The target is the cytotoxic translational repressor of a toxin-antitoxin stability system from Cerasicoccus.

Target sequence: MFEVTFSDQSMAMLNRLDITVQMPIIERFSGLTNQDLKTGADELGKFERGGKTYYRLRAGDFRIYFEIFSDNRLFSHYILHKHTMADFIFRFKLPYREETLVEQNQSFWQYVESLARQPQTDRLPDEHQDPNGHV

Starting minibinder sequence: SLGDHPGYTVRRYQLDPDQPDIVAYLGVERTEGEPEVKVRGDEYDSKRKEVLASVTFEVRLKDVNEDKLLAEIVRRWEELRQ

This is the structural model for those sequences.
């Protein structure tokens, strides 16, 4: 059983969501097992960045980017809406759209960090709050 | 440990083995330099995807204790049902 912890950006994103959307996201993240991390189910990917292994969990419209710490703790660095990556691809005119390739692009993370320094507090529209992967 | 890190920490508990779909989420939000932490307790039905009860309150950082906080959120949930 992992303890789960959240960065300021992750909290800011969660706070923009209705509690009925927050809880399925937290449930899916906190319910990860060592077996899940080893097998890499469709919802779960990993990538290398700066010599560290990072993981991505898909929860409907959301992507949880997290790290595993030695004290059996998961730390969510970012909770991004799927539109964040799509907007980056568009703005930076990337010739590819594959999620795993974009996650390895250093400029993507610089973009994400720039957004985190300009926090948004407004509630997300209902149509952008799907935690379960429908459509 | 709970409250050791700045930021938001969440732990989940199954309080009743006869109700495996009812999960308790205990969340503690610590801001560096603040003497108090925000505590959130959510009772969640994972089968029906429903929040059954949700409470928030503050405690002093020095008073953070997992078992006591868990007991307190359960007590407050029960008060809401009355």
């Amino acid at each position: 059983m992992f303890e789960v912890t959240f960065s300021d950006q992750s909290m800011a994103m969660l706070n923009r969501l209705d509690i009925t959307v927050q809880m399925p996201i937290i449930e899916r993240f906190s319910g990860l097992t060592n077996q899940d991390l080893k097998t890499g189910a469709d919802e779960l990917g990993k990538f290398e960045r700066g010599g560290k292994t990072y993981y991505r969990l898909r929860a409907g419209d959301f992507r949880i980017y997290f790290e595993i710490f030695s004290d059996n703790r998961l730390f969510s660095h970012y909770i991004l809406h799927k539109h964040t990556m799509a907007d980056f691809i568009f703005r930076f005119k990337l010739p590819y759209r594959e999620e795993t390739l974009v996650e390895q692009n250093q400029s993507f993370w610089q973009y994400v960090e720039s957004l985190a320094r300009q926090p948004q507090t407004d509630r997300l529209p209902d149509e952008h709050q799907d935690p379960n992967g429908h459509v | 440990s709970l409250g050791d890190h700045p930021g938001y920490t969440v732990r989940r508990y199954q309080l009743d083995p006869d109700q495996p779909d009812i999960v308790a989420y205990l969340g503690v939000e610590r801001t560096e330099g603040e003497p108090e932490v925000k505590v959130r307790g959510d009772e969640y039905d994972s089968k029906r995807k429903e929040v059954l009860a949700s409470v928030t309150f503050e405690v002093r950082l020095k008073d953070v204790n997992e078992d006591k906080l868990l007991a307190e959120i359960v007590r407050r949930w029960e008060e809401l049902r009355q």

All structures and outcomes described here are computed predictions of the binding interface, not measurements.

Set against the starting design, which serves as the current lead, R40→Y is predicted to bind more weakly. The arginine, on the binder's third strand, hydrogen-bonds to target Q22, whereas the tyrosine rests against target H134. The ring contact apparently does not repay the lost polar one.

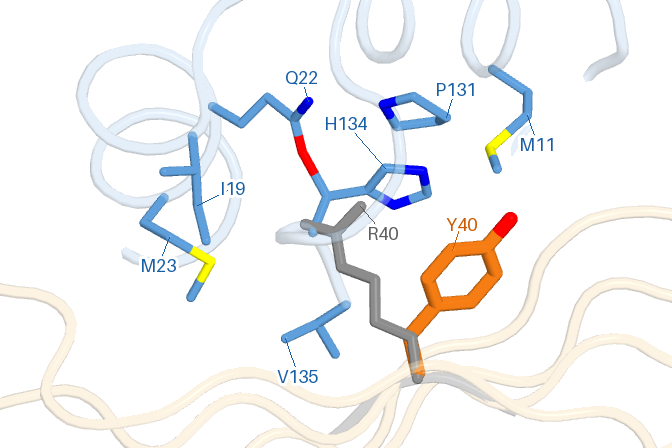
R40→Y near target Q22 and H134, with the old side chain gray, the new one orange and target residues blue. Each close-up shows one of several predicted models, with close polar atoms joined by dashes; only those that persist from model to model count as bonds in the text.

S46→N, in a binder loop, is expected to lower affinity for the target. Serine only grazes target E27, while asparagine lies against it and forms a hydrogen bond. Binder R12 also gains a salt bridge to E27 but leaves target S30. Added polar contacts evidently do not guarantee a better interface.

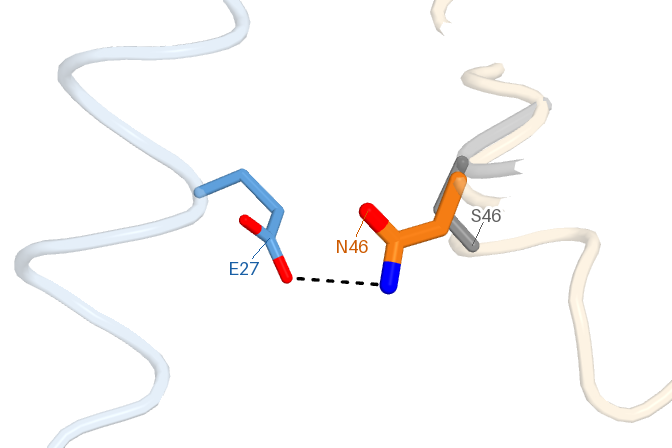
S46→N beside target E27.

Carrying S46→D, the binder is modelled to bind worse than the current lead. Aspartate brings a negative charge close to target E27, and binder R12 again leaves target S30. Repulsion may contribute, but neutral asparagine also loses ground, so size may matter too.

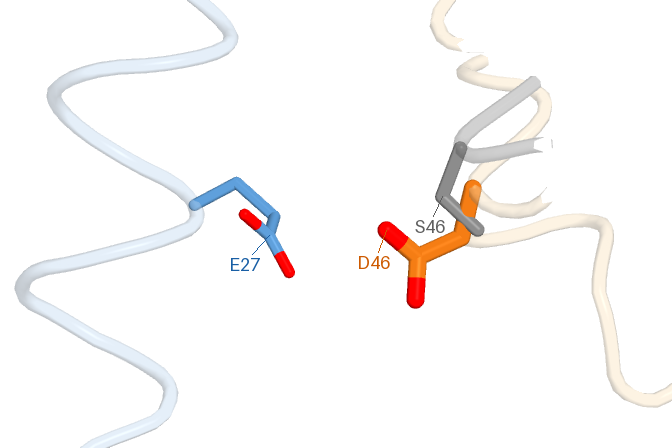
S46→D with target E27.

The predicted interaction of the V51→Q variant loses strength against the current lead. Both side chains reach from the binder's fourth strand to I19, on a target helix. A polar amide is plausibly a poorer partner for isoleucine than compact, nonpolar valine.

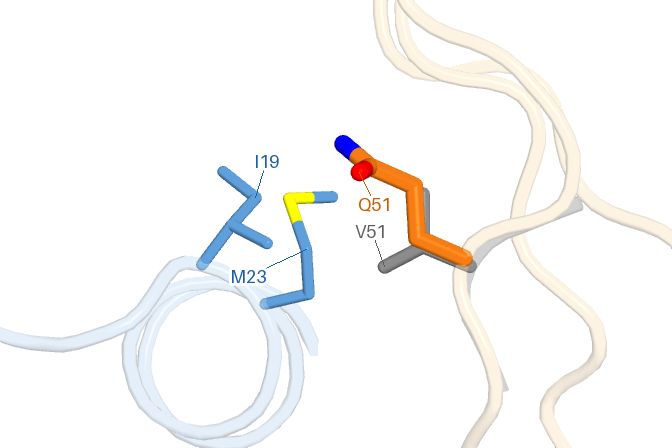
V51→Q with target I19 and M23.

The computed interaction between the target and the V51→L variant suffers. Leucine keeps both the nonpolar character and the contact with target I19. Taken with the glutamine result, this suggests that the site prefers valine's short, branched shape, which also suits a strand.

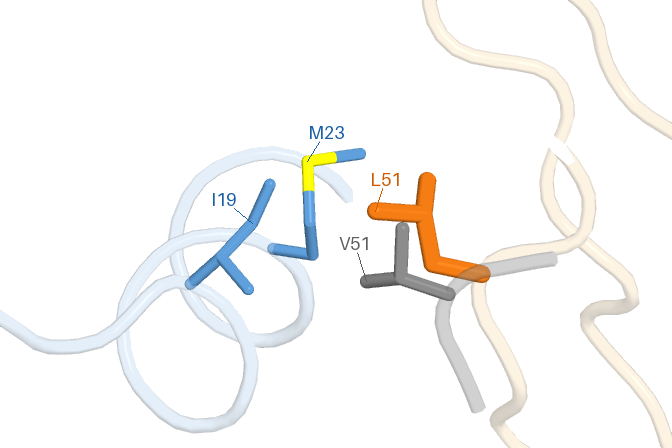
V51→L beside target I19 and M23.

S54→I, also on the fourth strand, probably makes a worse binder, according to the prediction. Isoleucine turns a glancing contact with target I19 into a fuller one, and binder Y44 gains a hydrogen bond to target E27. However, binder R12 loses touch with target M1 and S30, which may outweigh these gains.

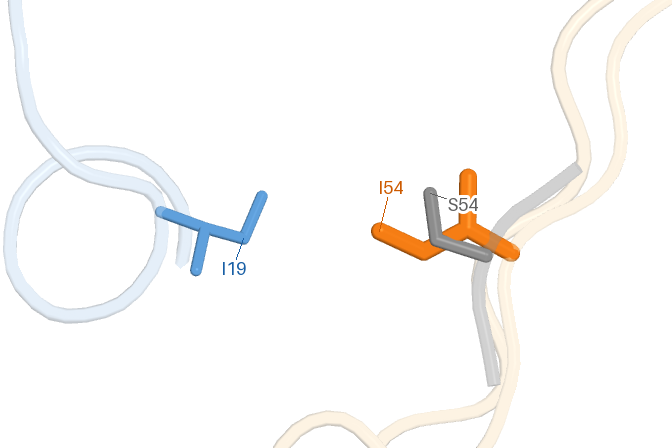
S54→I near target I19.

Compared with the current lead, Y25→W is weaker in the prediction. The tyrosine, on the second strand, lies across M23, I26 and E27 of a target helix. The tryptophan variant cannot be placed reliably on the target, so its contacts are unknown, and excess bulk is only a possible cause.

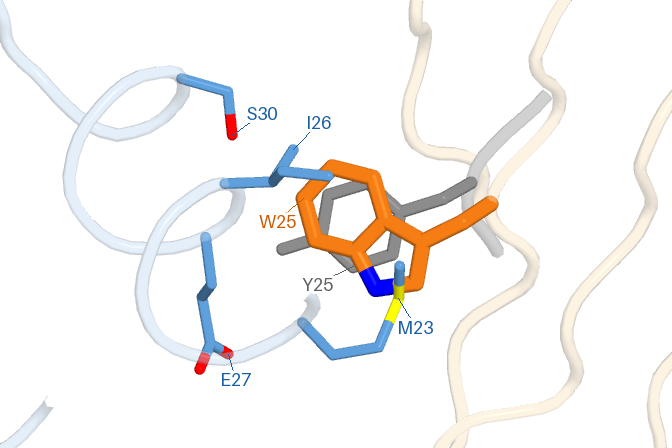
Y25→W with target M23, I26, E27 and S30.

D42→N, on the binder's third strand, is expected to raise affinity greatly. Both residues touch target M23, but nearby binder R40 moves its hydrogen bond from target Q22 to N15, and binder H5 slips away from target R73. A neutral amide is probably easier to bury against methionine than a charged carboxylate, and the repositioned arginine may help. This variant becomes the current lead.

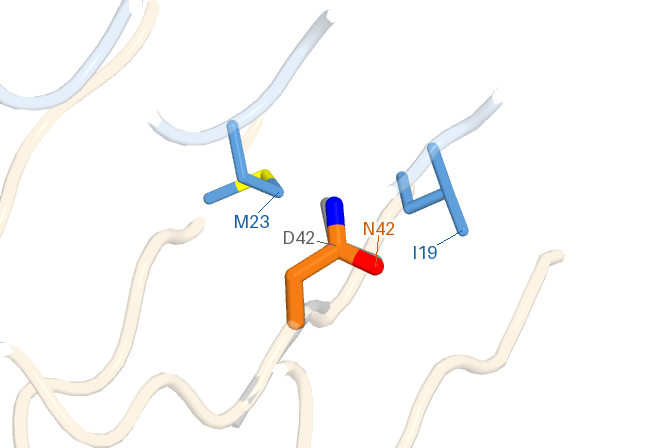
D42→N beside target I19 and M23.

With H5→Y, the binder is predicted to bind better than the current lead. The loop histidine now scarcely reaches target R73, while tyrosine settles against it, as aromatic rings often do with arginine. Binder T9 also converts its contact with target T5 into a hydrogen bond. Either effect may contribute, and the change joins N42 in the current lead.

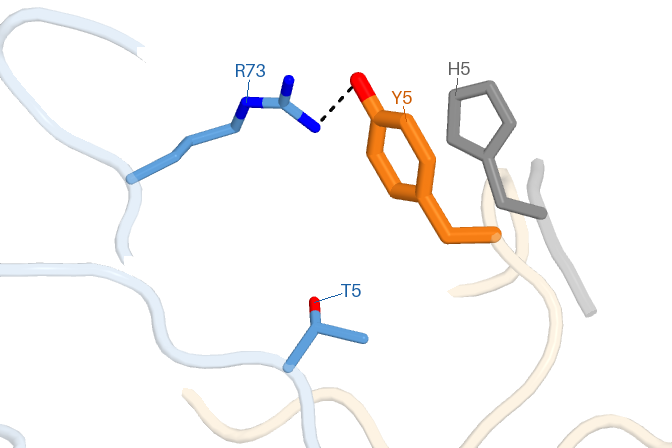
H5→Y with target T5 and R73.

The modelled interaction of the T9→V variant loses a great deal of strength. Valine, on the first strand, still touches target E3 and T5, and binder Y5 gains contact with T5, but the hydrogen bond to that threonine disappears. The two side chains are similar in shape, which suggests that the hydroxyl matters beside these polar target residues.

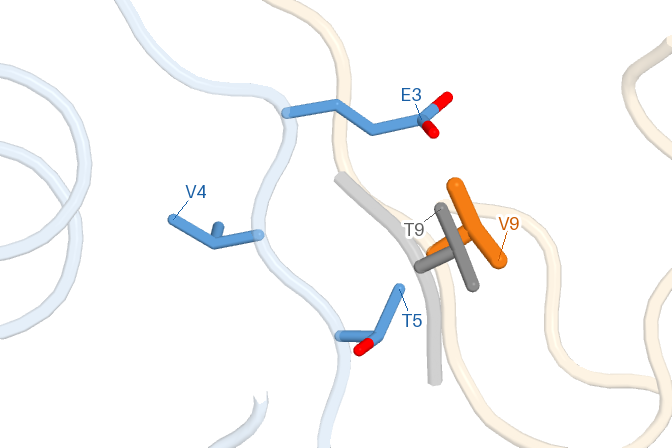
T9→V with target E3, V4 and T5.

When R40→Y is made in the current lead, the predicted interaction suffers badly. Arginine's hydrogen bond to target N15 gives way to a faint contact between tyrosine and target M11, and binder T9 loses its hydrogen bond to target T5. In both backgrounds, a long, flexible hydrogen-bond donor seems to reach the target's amides better than a rigid ring.

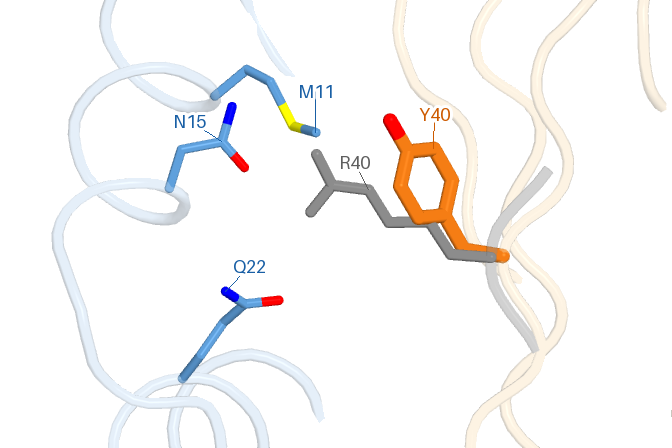
R40→Y near target M11, N15 and Q22.

The prediction marks V10→A as probably a much worse binder. Alanine preserves the backbone hydrogen bond between the first strand and target V4, but loses valine's contact with target F6. The bond from binder T9 to target T5 also goes. Strand pairing appears to need nonpolar side-chain support here.

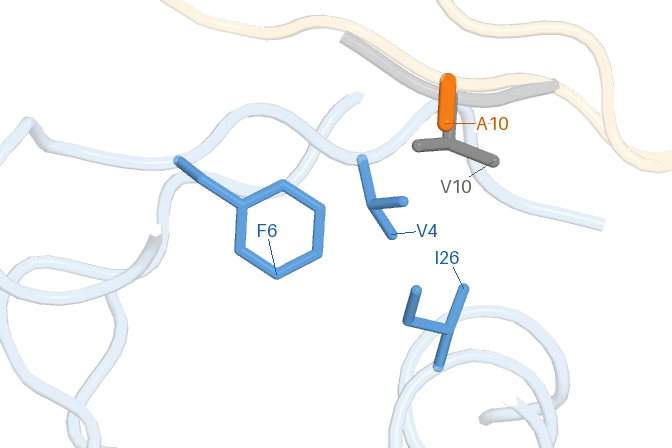
V10→A with target V4, F6 and I26.

Relative to the current lead, Y5→M is predicted to be about equivalent. Methionine only brushes target T5, F69 and R73, but binder D4 forms a salt bridge with R73, perhaps compensating for the missing ring. Binder T9 loses its hydrogen bond to target T5 without an overall penalty, so that bond alone may not explain the T9→V result. The lead keeps Y5.

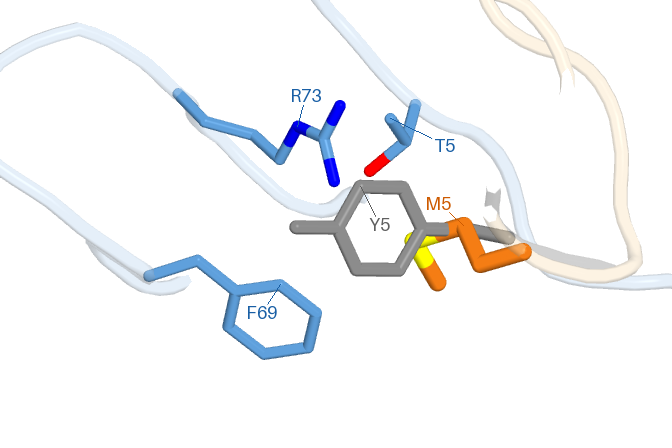
Y5→M near target T5, F69 and R73.

S46→R in the binder is expected to lower affinity. Arginine replaces serine's light touch on target E27 with closer contact and a salt bridge, so the contacts do not explain the loss. Neutral, negative and positive replacements all fare worse, which suggests that this loop prefers a small residue.

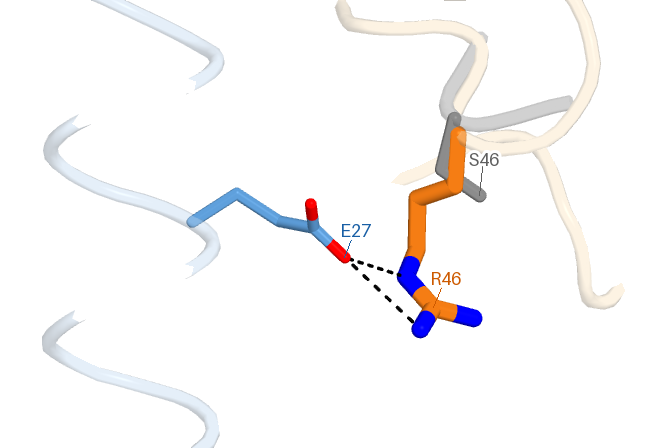
S46→R beside target E27.

Carrying Y25→T, the binder is modelled to bind much like the current lead. Threonine retains target M23 but gives up I26 and E27. Binder R12 gains a salt bridge to E27 and a hydrogen bond to its backbone, while binder T9 trades its hydrogen bond to target T5 for simple contact. Gains and losses seem to cancel, and the lead is unchanged.

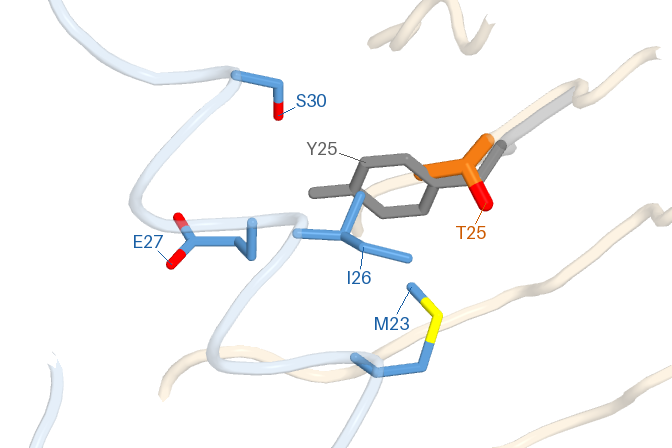
Y25→T with target M23, I26, E27 and S30.

The predicted interaction of the Y25→F variant gains strength over the current lead. Phenylalanine lets go of target M23 but stays against I26 and E27, and binder R12 and T9 rearrange as they do with threonine. Removing the hydroxyl plausibly lets R12 engage E27 while preserving the ring contacts that threonine sacrifices. F25 is carried forward with Y5 and N42.

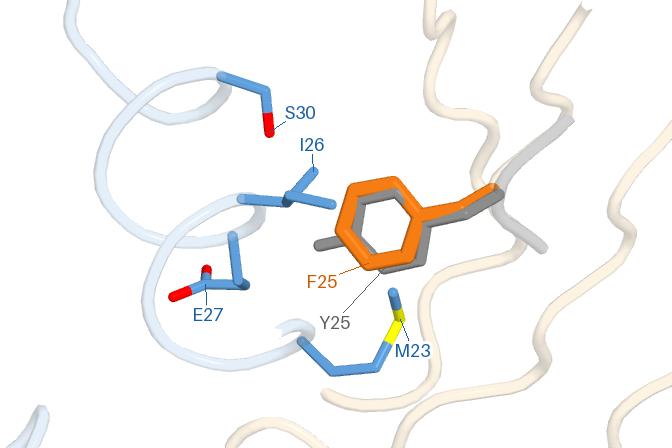
Y25→F beside target M23, I26, E27 and S30.

The computed interaction between the target and the V59→S variant is essentially unaffected. Neither residue makes a lasting contact with the target from this part of the fourth strand, which fits the neutral outcome. The current lead keeps its valine.

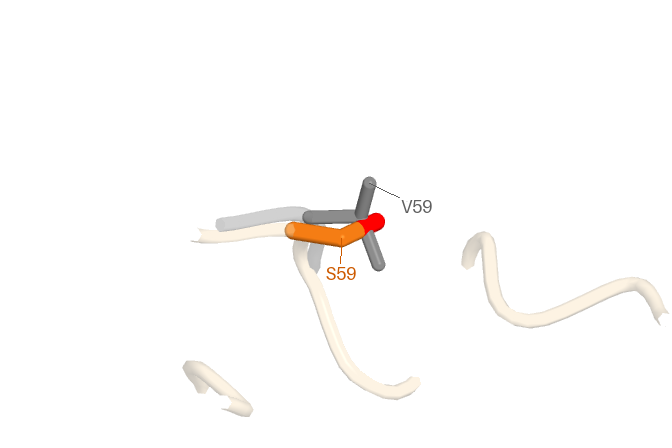
V59→S, with no target residue close enough to be drawn.

Y8→R is, by prediction, probably a far worse binder. Arginine maintains the first strand's backbone hydrogen bond to target F6 and still touches target M11, but tyrosine's side-chain contact with F6 is lost. Binder R40 also releases target N15. This nonpolar patch seems to favor an aromatic ring over a charged chain.

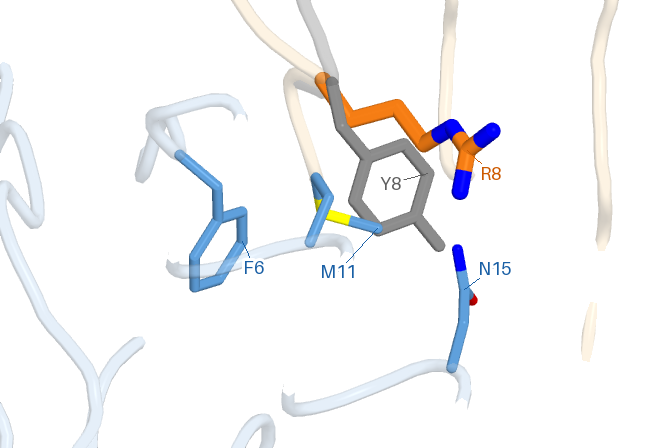
Y8→R with target F6, M11 and N15.

Against the current lead, F25→W is predicted to be much weaker. Tryptophan keeps target I26 and E27 and spreads to M1, M23 and S30, but binder R12 loses its salt bridge to E27 and its hydrogen bonds to the E27 backbone and S30. The larger ring likely crowds out the arginine, in keeping with tryptophan's earlier poor showing.

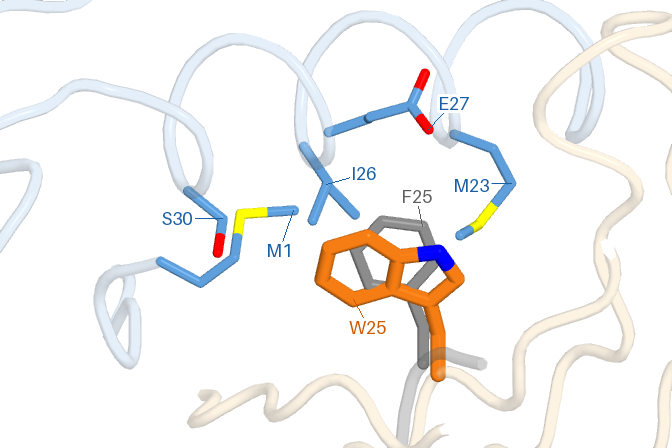
F25→W among target M1, M23, I26, E27 and S30.

The best design overall combines H5→Y, Y25→F and D42→N. It is predicted to bind far better than the starting design, and its interface is modelled with confidence.

Final sequence: SLGDYPGYTVRRYQLDPDQPDIVAFLGVERTEGEPEVKVRGNEYDSKRKEVLASVTFEVRLKDVNEDKLLAEIVRRWEELRQ

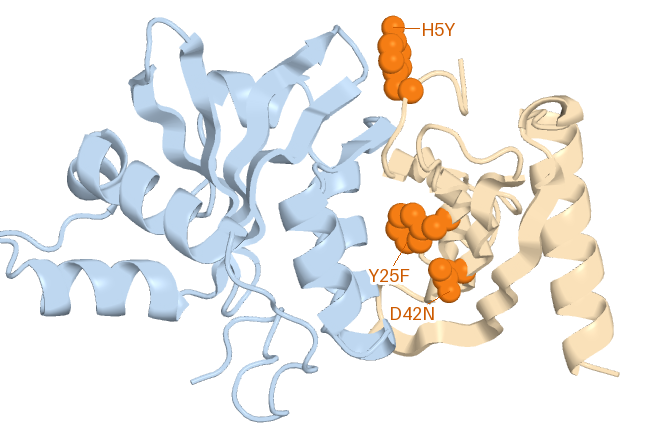
The final complex, with the target pale blue, the binder pale orange and side chains that differ from the start shown as orange spheres.

The predictions favor a binder whose first strand pairs with the target's backbone at V4 and F6, supported by aromatic Y8, nonpolar V10 and hydroxyl-bearing T9. On the same strand, binder R11 forms a salt bridge with target E3, and binder R12 engages target E27 and S30, although neither arginine is tested by substitution. Against the target's helices, the preferred binder residues are a long donor at 40 for N15, a neutral amide at 42 for M23, compact valine at 51 for I19, and phenylalanine at 25 for I26 and E27. Position 5 accepts tyrosine or methionine, and its contact with target R73 is not a steady feature of the final model.

The predictions disfavor shrinking binder V10, placing a charge at 8 or 42 as tested, enlarging S46, V51 or S54, and putting tryptophan at 25. Extra contact is often a poor bargain on this target, especially when it displaces binder R12.